The starting design was a nanobody (VHH) set against the strands and a neighbouring helix of its target, the transcription regulator PadR N-terminal domain-containing protein from Formimonas warabiya. Every structure and binding outcome here came from computation, not from experiment.

Target sequence: MKQSKCACEGAYLDKFIRPSILLELYDQELNGLQLLKHVNQGTMSRYGKLDPTGFYRMLKNMEETGYISSHWKITQKEKPVKVYSITNKGTACLKTWEHTLGQYIKDIGELLAHIIEKTK

Starting nanobody: QVQLQESGGGLVQAGGSLRLSCAASGSISSIELIGWYRQAPGKEREFVAGIDRRRRTIYADSVKGRFTISRDNDTVYLQMNSLKPEDTAVYYCAAWEDPGLPGDDDVSYWGQGTQVTVSS

Modelled complex:
């Protein structure tokens, strides 16, 4: 049986998806397909691609909790599509992520330094 | 599965009104958007109107201000006012399970259609 991907290979980095979604919607509206593509092409994509079902569940949760909103548009192919926008709560959350990510960088750097020192 | 049953079609004079109904039954909890397409003779089906679970609506430009979509539990209504001969078509009830998903903007279930004929 092949071993499942472990945390040391980056299996648990999905917690950065929410700030990535907010960033993509900061000054533009996007539909779900555009959002998924943009997030999967971003910096965090080296650690794995998002499963569409899990991604849309996250979007639903983010709208229910007020970080994003949606409305309907008709595409050029005459089909309805839901498009998403960031809310004021979402913008405030994104600015809070600036501080949180800054602290993560410092903490991760310290952890890395300790690992390097111990494994010499 | 979902079944959609249309009713309310018929013959009406230009400038008149008609109300279509679509009764949905079966596994309807999965339906996010219910609405209407129409197909005139020799033309492709075109989107007319839709309504979601939160009663948010969307209309094709050709019918805005004249048609009103509404929802009462499992039944969706299309009130068509100020009818024109170019509104003559077979009207199909349509349902989308997840129209916001990537690549899933196609209709999931179709009704059998009801004829609307607008005479000059």
């Amino acid at each position: 049986m092949k071993q499942s991907k472990c945390a040391c290979e980056g299996a648990y980095l999905d917690k950065f998806i929410r700030p990535s979604i907010l960033l993509e919607l900061y000054d533009q509206e996007l539909n779900g397909l555009q959002l998924l593509k943009h997030v999967n092409q971003g910096t965090m994509s080296r650690y794995g691609k998002l499963d569409p079902t899990g991604f849309y569940r996250m979007l639903k949760n983010m709208e229910e909790t007020g970080y994003i909103s949606s409305h309907w548009k008709i595409t050029q192919k005459e089909k309805p599509v839901k498009v998403y926008s960031i809310t004021n709560k979402g913008t405030a959350c994104l600015k809070t992520w600036e501080h949180t990510l800054g602290q993560y960088i410092k903490d991760i750097g310290e952890l890395l330094a300790h690992i390097i020192e111990k494994t010499k | 599965q979902v079944q959609l049953q249309e009713s309310g079609g018929g013959l009406v004079q230009a400038g008149g009104s008609l109300r279509l109904s679509c009764a949905a039954s079966g596994s309807i909890s999965s339906i996010e958007l219910i609405g209407w397409y129409r197909q005139a003779p020799g033309k492709e089906r075109e989107f007319v109107a839709g309504i979601d679970r939160r009663r948010r609506t969307i209309y094709a430009d050709s019918v805005k201000g004249r048609f009103t979509i509404s929802r009462d539990n499992d039944t969706v209504y299309l009130q068509m006012n100020s009818l024109k001969p170019e509104d003559t078509a077979v009207y199909y009830c349509a349902a989308w399970e997840d129209p916001g998903l990537p690549g899933d903007d196609d209709v999931s279930y179709w009704g059998q259609g009801t004829q609307v004929t607008v005479s000059s």

Numbering runs sequentially along each chain, not by an antibody scheme. The site centred on target Trp72 and Pro80. Binder Leu33 lay against both, Asp52, Ile58 and Pro99 gathered around the tryptophan, and Phe47 and Trp96 met the proline. Salt bridges surrounded this patch: binder Arg54 and Arg56 with target Glu63, binder Glu32 with target Lys82, and binder Asp106 with target Lys79. CDR3 also reached the helix at target Tyr56.

Each variant was made from the reference, meaning the best design up to that point.

## Variant 1: L101G+P102I+D106E

In CDR3, Leu101 and Pro102 rested on target Tyr56, the proline also met target Leu33 and Leu36, and Asp106 paired with Lys79. The modelled interaction stayed about the same, so the reference was kept. Gly101 only grazed Tyr56, but Ile102 lay against target Pro52 and Tyr56, and Glu106 preserved the salt bridge. Similar contacts probably stood in for the old ones.

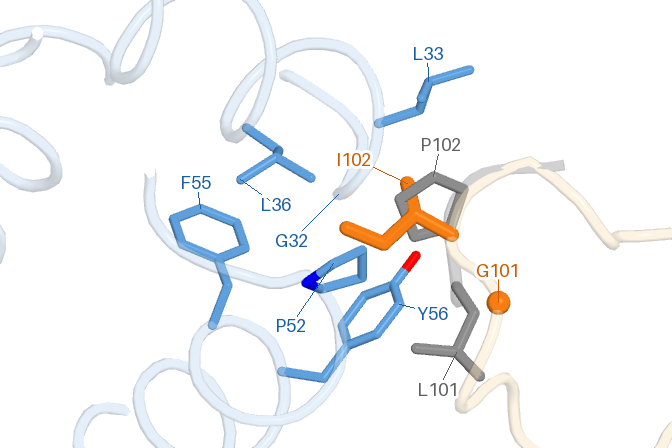
P102I and L101G near target Leu33, Pro52 and Tyr56, with old side chains gray, new ones orange and target residues blue. Throughout, dashed lines are the polar contacts of just the one model drawn; only those that persist from model to model count as bonds in the text.

## Variant 2: D52K+P99L+P102N

Binder Asp52, in CDR2, hydrogen-bonded to target Trp72, Pro99 leaned on the same residue, and Pro102 touched target Leu33, Leu36 and Tyr56. This variant was expected to be a much weaker binder. It had no reliable placement on the target. Replacing a short hydrogen-bond acceptor with lysine may have mattered, as may removing loop-stiffening prolines.

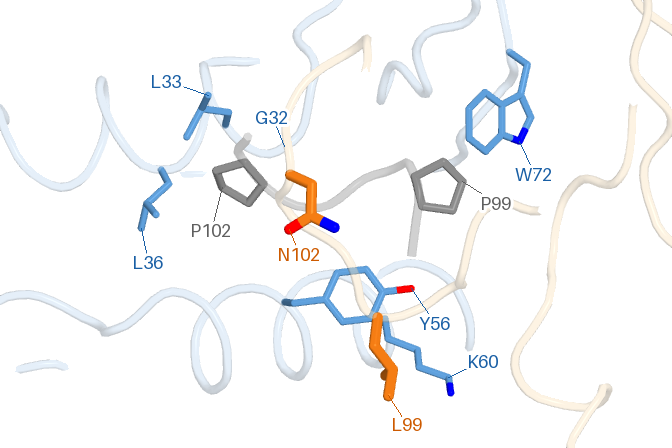
P102N and P99L, with target Leu33, Tyr56 and Trp72.

## Variant 3: E32Y+D52M+D106Y

The binder acids Glu32, Asp52 and Asp106 had engaged target Lys82, Trp72 and Lys79, respectively. With all of them replaced, the modelled interaction got far weaker. No dependable pose emerged. Neutral side chains cannot form salt bridges, which was a plausible cause, although no single mutation could be blamed.

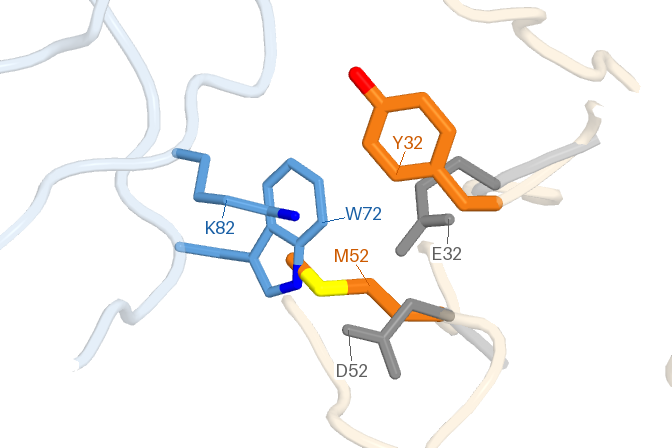
E32Y and D52M laid onto the earlier pose, beside target Trp72 and Lys82.

## Variant 4: E32K+R54T+D105G

Binder Glu32 and Arg54 formed salt bridges to target Lys82 and Glu63, while Asp105 skimmed Lys79 and Pro80. The mutations were expected to make little difference and were not kept. Both bridges disappeared, but framework residues Tyr37 and Phe47 gained hydrogen bonds to target Glu78, perhaps offsetting the loss.

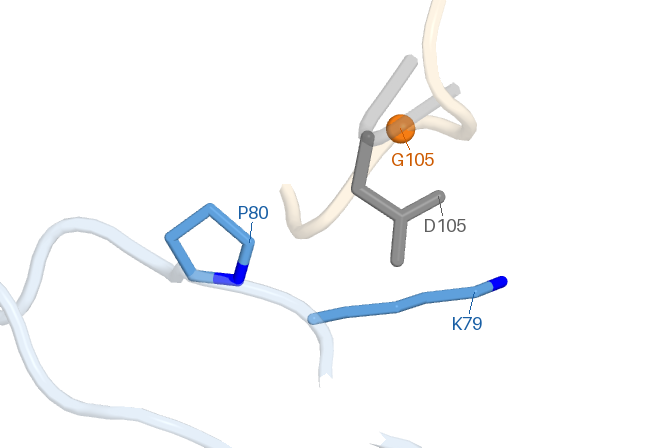
D105G beside target Lys79 and Pro80.

## Variant 5: R56T+I58S+Y59V

In CDR2, Arg56 paired with target Glu63 and hydrogen-bonded to Ser70, Ile58 lay along Trp72, Lys73 and Ile74, and Tyr59 brushed Ile74. The combination was expected to hurt badly. The nanobody could not be placed with confidence, possibly because the smaller side chains removed polar anchoring and hydrophobic cover together.

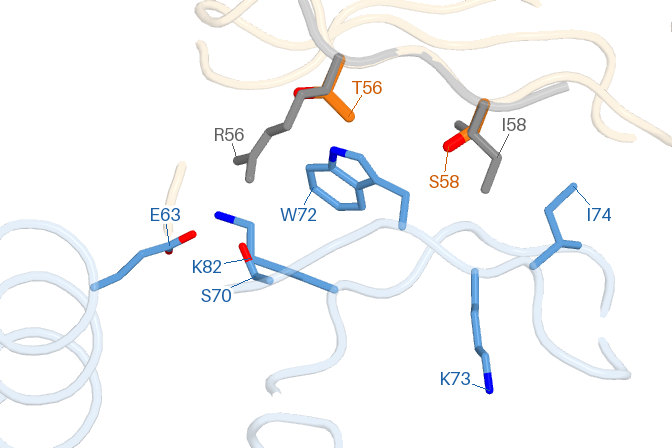
I58S and R56T laid onto the earlier pose, with target Glu63, Ser70, Trp72 and Ile74.

## Variant 6: E32D+L33V+R56T

In CDR1, Glu32 reached target Lys82 and binder Leu33 covered Trp72 and Pro80; in CDR2, Arg56 held Glu63 and Ser70. A far weaker modelled interaction resulted. There was no trustworthy pose to inspect. The CDR1 mutations preserved chemistry but shortened reach, which may have been costly with the arginine also gone.

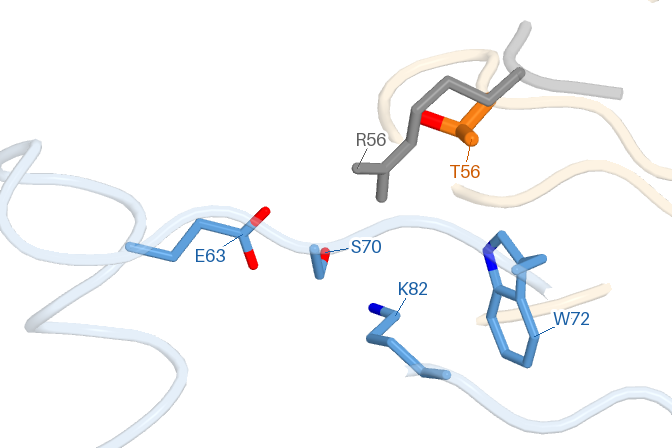
R56T among target Glu63, Ser70, Trp72 and Lys82.

## Variant 7: W96V

Trp96 in CDR3 sat against target Pro80. Valine left the predicted binding essentially unchanged, and the reference stood. Val96 made only glancing contact with target Trp72, while binder Asp105 picked up Val81. The large ring therefore seemed dispensable in this setting.

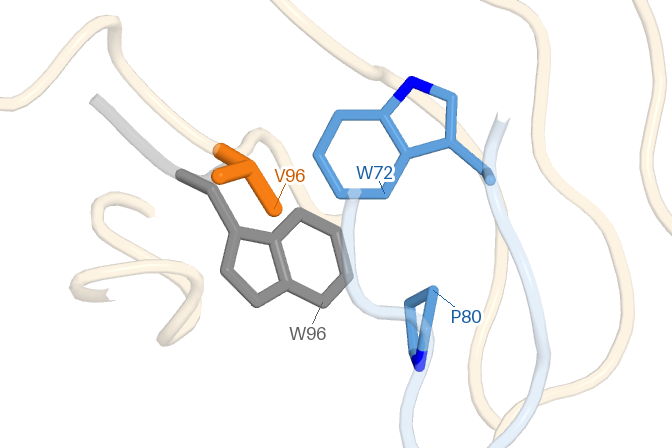
W96V near target Trp72 and Pro80.

## Variant 8: P102R

Binder Pro102 nestled against target Leu33, Leu36 and Tyr56. With arginine there, the modelled interaction got stronger, and this variant became the reference. Arg102 itself found no consistent partner. Instead, binder Tyr37 hydrogen-bonded to the backbone of target Glu78, and Phe47 met that residue through packing and its own backbone. The benefit was probably indirect: proline restricts backbone shape, and its replacement may have let the nanobody settle differently.

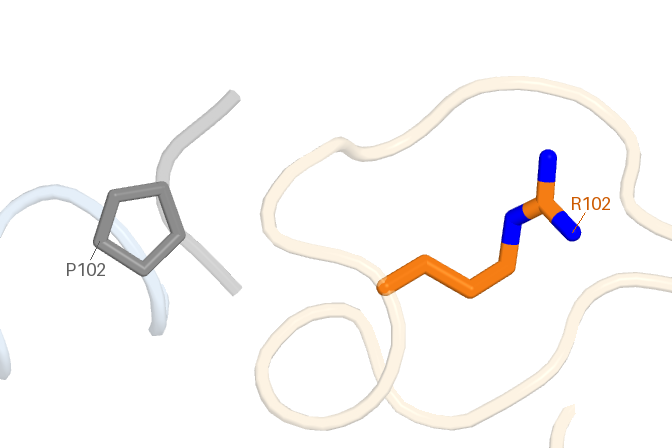
P102R, with the old binder laid onto the new pose and no target residue near enough to draw.

## Variant 9: L33P+R56S+I58V

Binder Leu33 covered target Trp72 and Pro80, Arg56 held Glu63 and Ser70, and Ile58 spanned Trp72 to Ile74. The result was expected to be a much weaker binder. The pose moved, Pro33 lost Pro80, Ser56 had no lasting contact, Val58 lost Lys73, and the framework released target Glu78. Trimming several supports around Trp72 at once likely unsettled the fit.

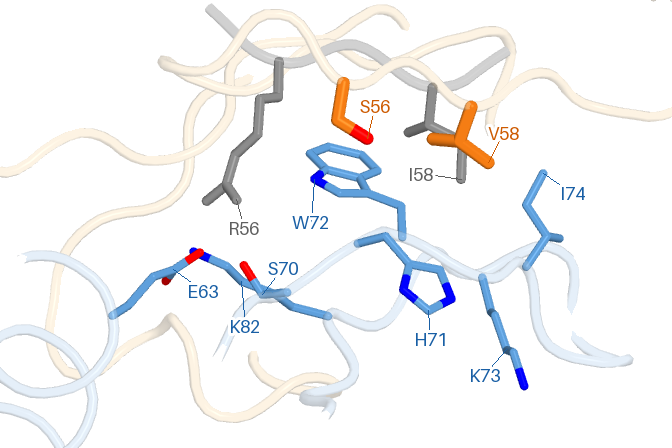
I58V and R56S, with target Glu63, Ser70, Trp72 and Ile74.

## Variant 10: I58V+D98E+P99A

Binder Ile58 lay along target Trp72 to Ile74, Asp98 had no regular partner, and Pro99 by now rested on target Leu33 and Tyr56. Together the mutations were expected to help, and all were carried forward. Val58 kept Trp72 and Ile74, Glu98 grazed Tyr56, and Ala99 made no stable contact.

The larger change lay further along CDR3. Leu101 now covered target Trp72 and Pro80 and formed a main-chain hydrogen bond with Lys82, while Asp105 gave up its hold on target Leu33, Lys79 and Val81. Removing another proline may have allowed this rearrangement, but that mutation was not tested alone.

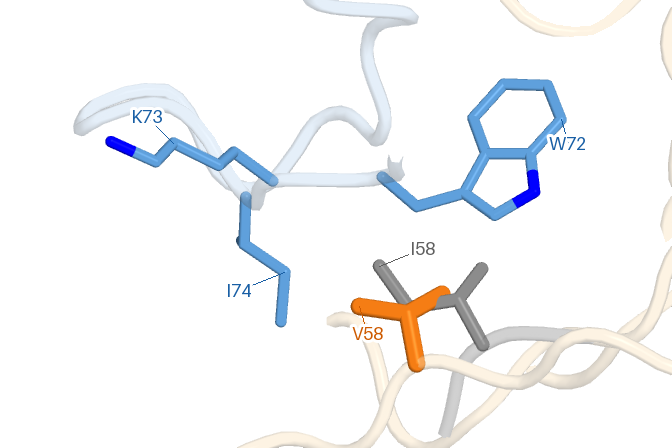
I58V against target Trp72, Lys73 and Ile74.

## Variant 11: R56T

Binder Arg56 bonded to target Glu63 and Ser70 but also sat near the like charge of Lys82. Threonine was expected neither to help nor to hurt, and arginine was retained. Thr56 leaned on target Trp72, while binder Asp106 lost its packing against Lys79. New packing and less repulsion may have balanced the lost bonds. In this reference, at least, the arginine was not essential.

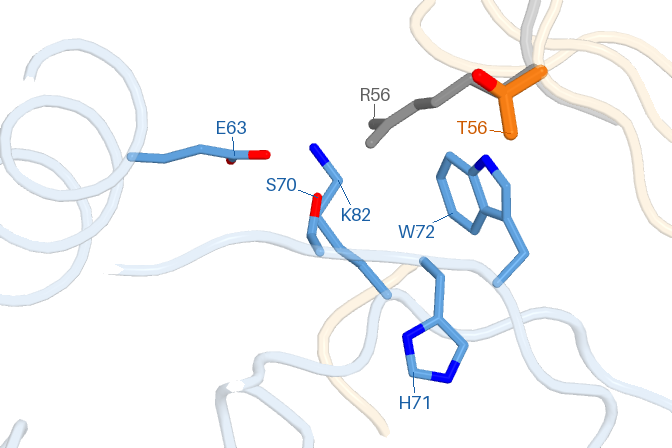
R56T, with target Glu63, Ser70, Trp72 and Lys82.

## Variant 12: R54N+R56W+D104L

Binder Arg54 and Arg56 both paired with target Glu63, and Asp104 touched target Leu33. The modelled interaction became far weaker. In a shifted pose, Asn54 had no steady partner, Trp56 met target His71, Leu104 scarcely reached target Leu33, and the hydrogen bonds to Glu78 were lost. Losing either arginine had been tolerated in variants 4 and 11, so leaving Glu63 with neither was a likely problem.

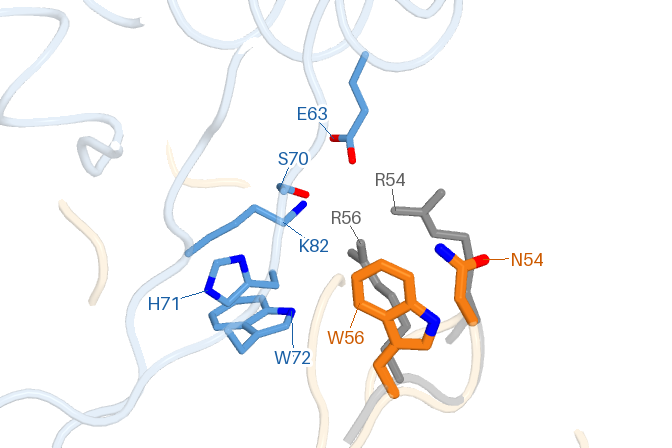
R56W and R54N near target Glu63, Ser70 and His71.

## Variant 13: D104E

Asp104 in CDR3 rested on target Leu33. Lengthening it brought no real change in predicted binding, and the reference remained. Glu104 kept that contact and added a backbone hydrogen bond to target Lys79, but binder Asp106 stopped packing on the same lysine. This looked like an even trade.

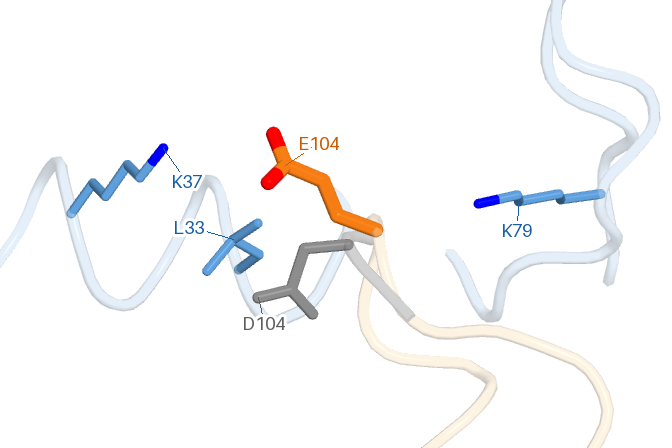
D104E, with target Leu33, Lys37 and Lys79.

## Variant 14: L101G+R102I+D104I

Binder Leu101 covered target Trp72 and Pro80. Arg102 by now lay on Tyr56 and made main-chain hydrogen bonds to target Gly32 and Leu33, and Asp104 touched that leucine too. These mutations were expected to hurt. All the new residues merely skimmed the target, and the framework lost Glu78. CDR3 had probably surrendered its hydrophobic anchor with nothing to replace it.

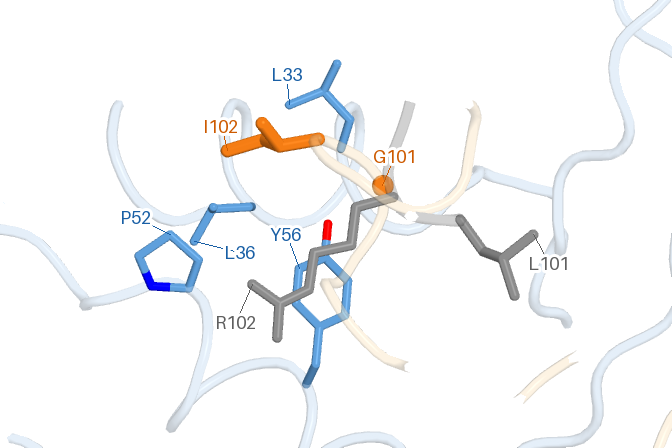
R102I and L101G near target Leu33, Pro52 and Tyr56, with the old binder laid onto the new pose.

## Variant 15: E32D+L101F+D104G

Binder Glu32 touched target Trp72 and paired with Lys82, Leu101 occupied Trp72 and Pro80, and Asp104 met target Leu33. The variant was expected to be a weaker binder. Asp32 kept only the salt bridge, Phe101 went to target Pro52, Gly104 made faint contact, and the framework's hold on Glu78 was lost. Hydrophobicity at position 101 apparently was not enough when the side chain landed elsewhere.

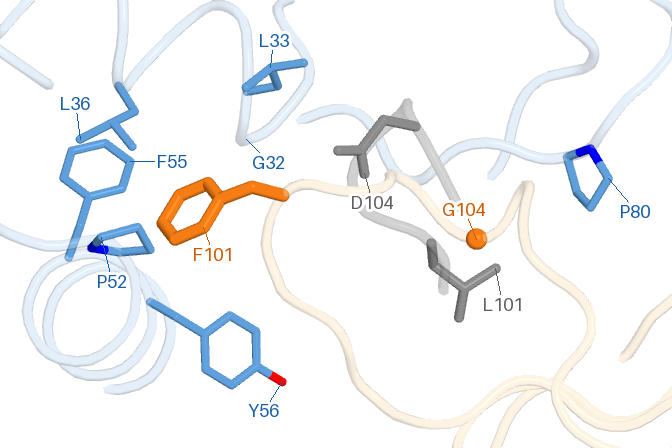
L101F and D104G near target Leu33, Pro52 and Pro80, with the old binder laid onto the new pose.

## Variant 16: L101G+G103F+D105T

Binder Leu101 lay on target Trp72 and Pro80 and bonded to the Lys82 backbone. Gly103 only brushed target Asn31, Leu33 and Val81, as Asp105 did Lys79. The modelled interaction got stronger, making this the new reference.

The pose shifted, with Phe103 taking over Trp72 and Pro80 while Gly101 hardly touched the target. Thr105 met target Val81 and Val58 gained Lys73, although binder residues 102, 104 and 106 each gave up some contact. In contrast to variant 14, the vacated patch received an aromatic ring, well suited to tryptophan and proline surfaces. That was a likely reason for the gain, though the mutations were not separated.

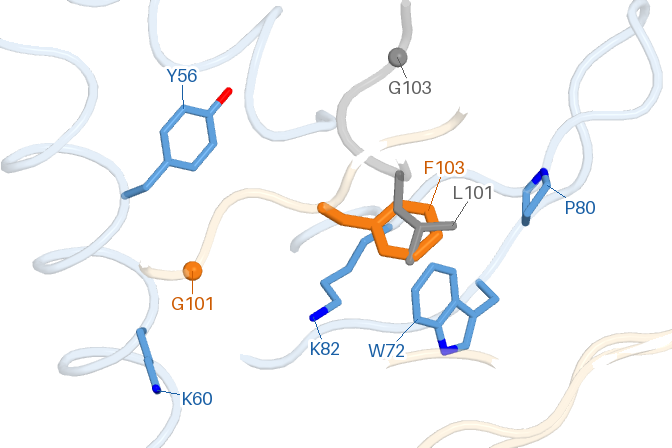
G103F and L101G near target Tyr56, Trp72 and Pro80, with the old binder laid onto the new pose.

## Variant 17: L33Q+R54N+R56L

Binder Leu33 sat on target Trp72 and Pro80, while Arg54 and Arg56 shared Glu63. Changing them was expected to hurt greatly. Gln33 preserved the packing, but neither Asn54 nor Leu56 engaged Glu63, and Thr105 left target Val81. As in variant 12, losing both positive charges was a probable cause, and a polar amide on the hydrophobic patch may have added to it.

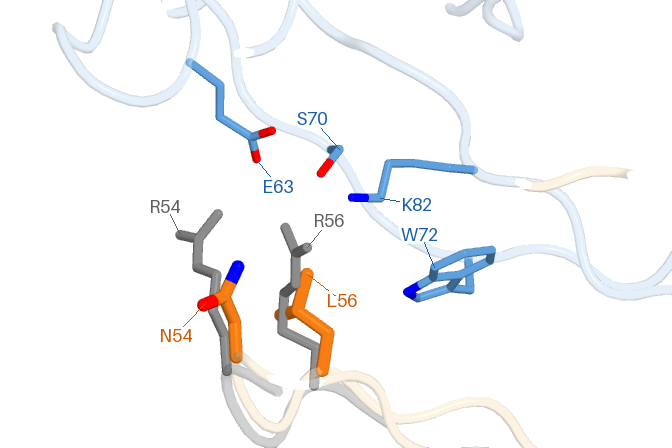
R56L and R54N, with target Glu63, Ser70 and Trp72.

## Variant 18: G100S+G101F+R102V

Binder Gly100 and Gly101 lightly touched the target helix around Tyr56, on which Arg102 rested. The modelled interaction weakened. The pose changed: Phe101 claimed target Trp72 and Pro80, Phe103 picked up Pro52, Val102 met Pro52 and Tyr56, and Ser100 had no consistent contact. The hydrogen bonds to target Glu78 disappeared. The added ring may have competed with Phe103 for the same patch.

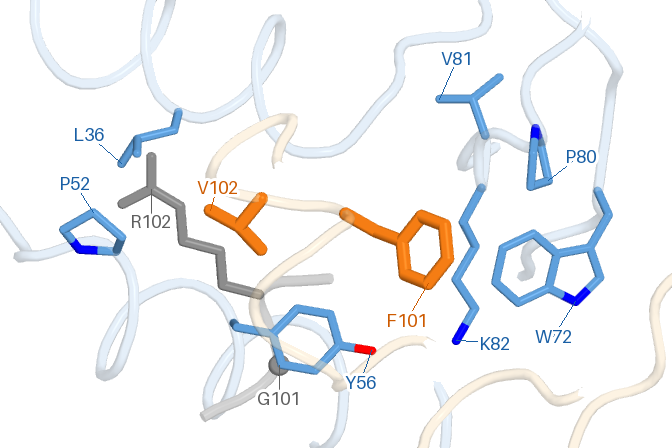
G101F and R102V near target Pro52, Tyr56, Trp72 and Pro80, with the old binder laid onto the new pose.

## Variant 19: G100W+R102F+T105W

Binder Gly100 skimmed target Thr53, Tyr56 and Arg57, Arg102 lay on Tyr56, and Thr105 met Val81. This variant was expected to be a far weaker binder. Phe102 moved to target Pro52, both new tryptophans made only marginal contact, and the framework's bonds to Glu78 were lost. The bulky rings probably kept the loop from seating closely.

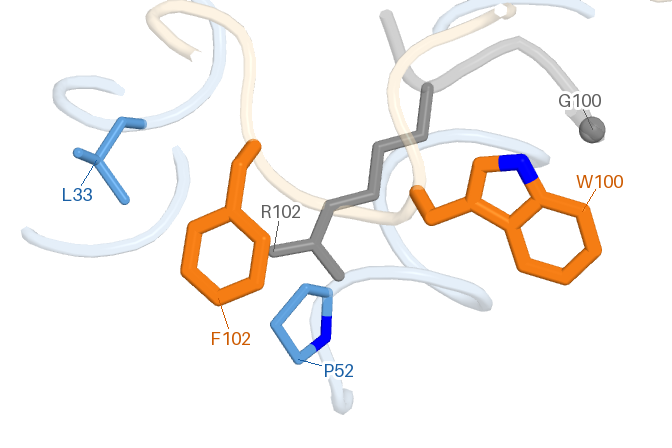
R102F and G100W beside target Leu33 and Pro52.

## The final design and what the target favors

The best design was variant 16, carrying I58V+D98E+P99A+L101G+P102R+G103F+D105T. It was expected to be a much stronger binder than the start, with moderate confidence in its predicted interface.

Final sequence: QVQLQESGGGLVQAGGSLRLSCAASGSISSIELIGWYRQAPGKEREFVAGIDRRRRTVYADSVKGRFTISRDNDTVYLQMNSLKPEDTAVYYCAAWEEAGGRFDTDVSYWGQGTQVTVSS

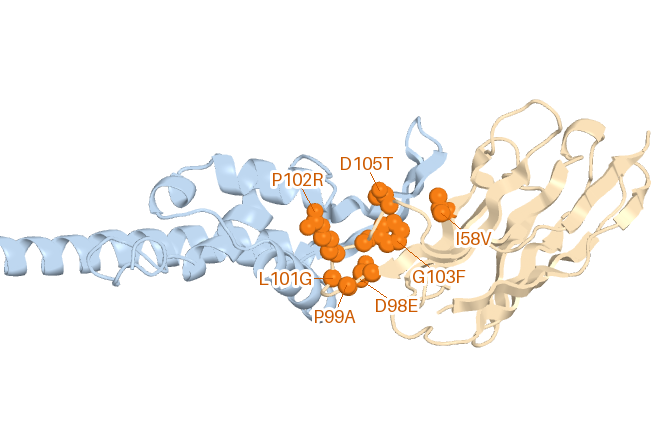
The whole final complex, with the target pale blue, the binder pale orange and side chains that differ from the start as orange spheres.

The predictions favored hydrophobic cover over target Trp72 and Pro80, supplied by binder Leu33 and one well-placed CDR3 side chain, Phe103 in the best design. Around these, they favored a hydrogen-bond acceptor such as Asp52 for the tryptophan, and valine or isoleucine at position 58 along the target strand. CDR3 did best without its prolines, with small residues at 99 to 101, Arg102 on target Tyr56 and Thr105 on Val81.

At the rim, the predictions favored complementary charge: an arginine at binder position 54 or 56 for target Glu63, and acids at 32, 98 and 106 for target Lys82 and Lys79, although individual salt bridges could be spared. Framework Tyr37 and Phe47 were best left against target Glu78, since every variant that lost those hydrogen bonds was predicted to bind more weakly.

The things to avoid, all inferred from combined mutations, were removing both CDR2 arginines, replacing Asp52, shrinking several side chains around target Trp72 together, and crowding CDR3 with extra aromatic rings.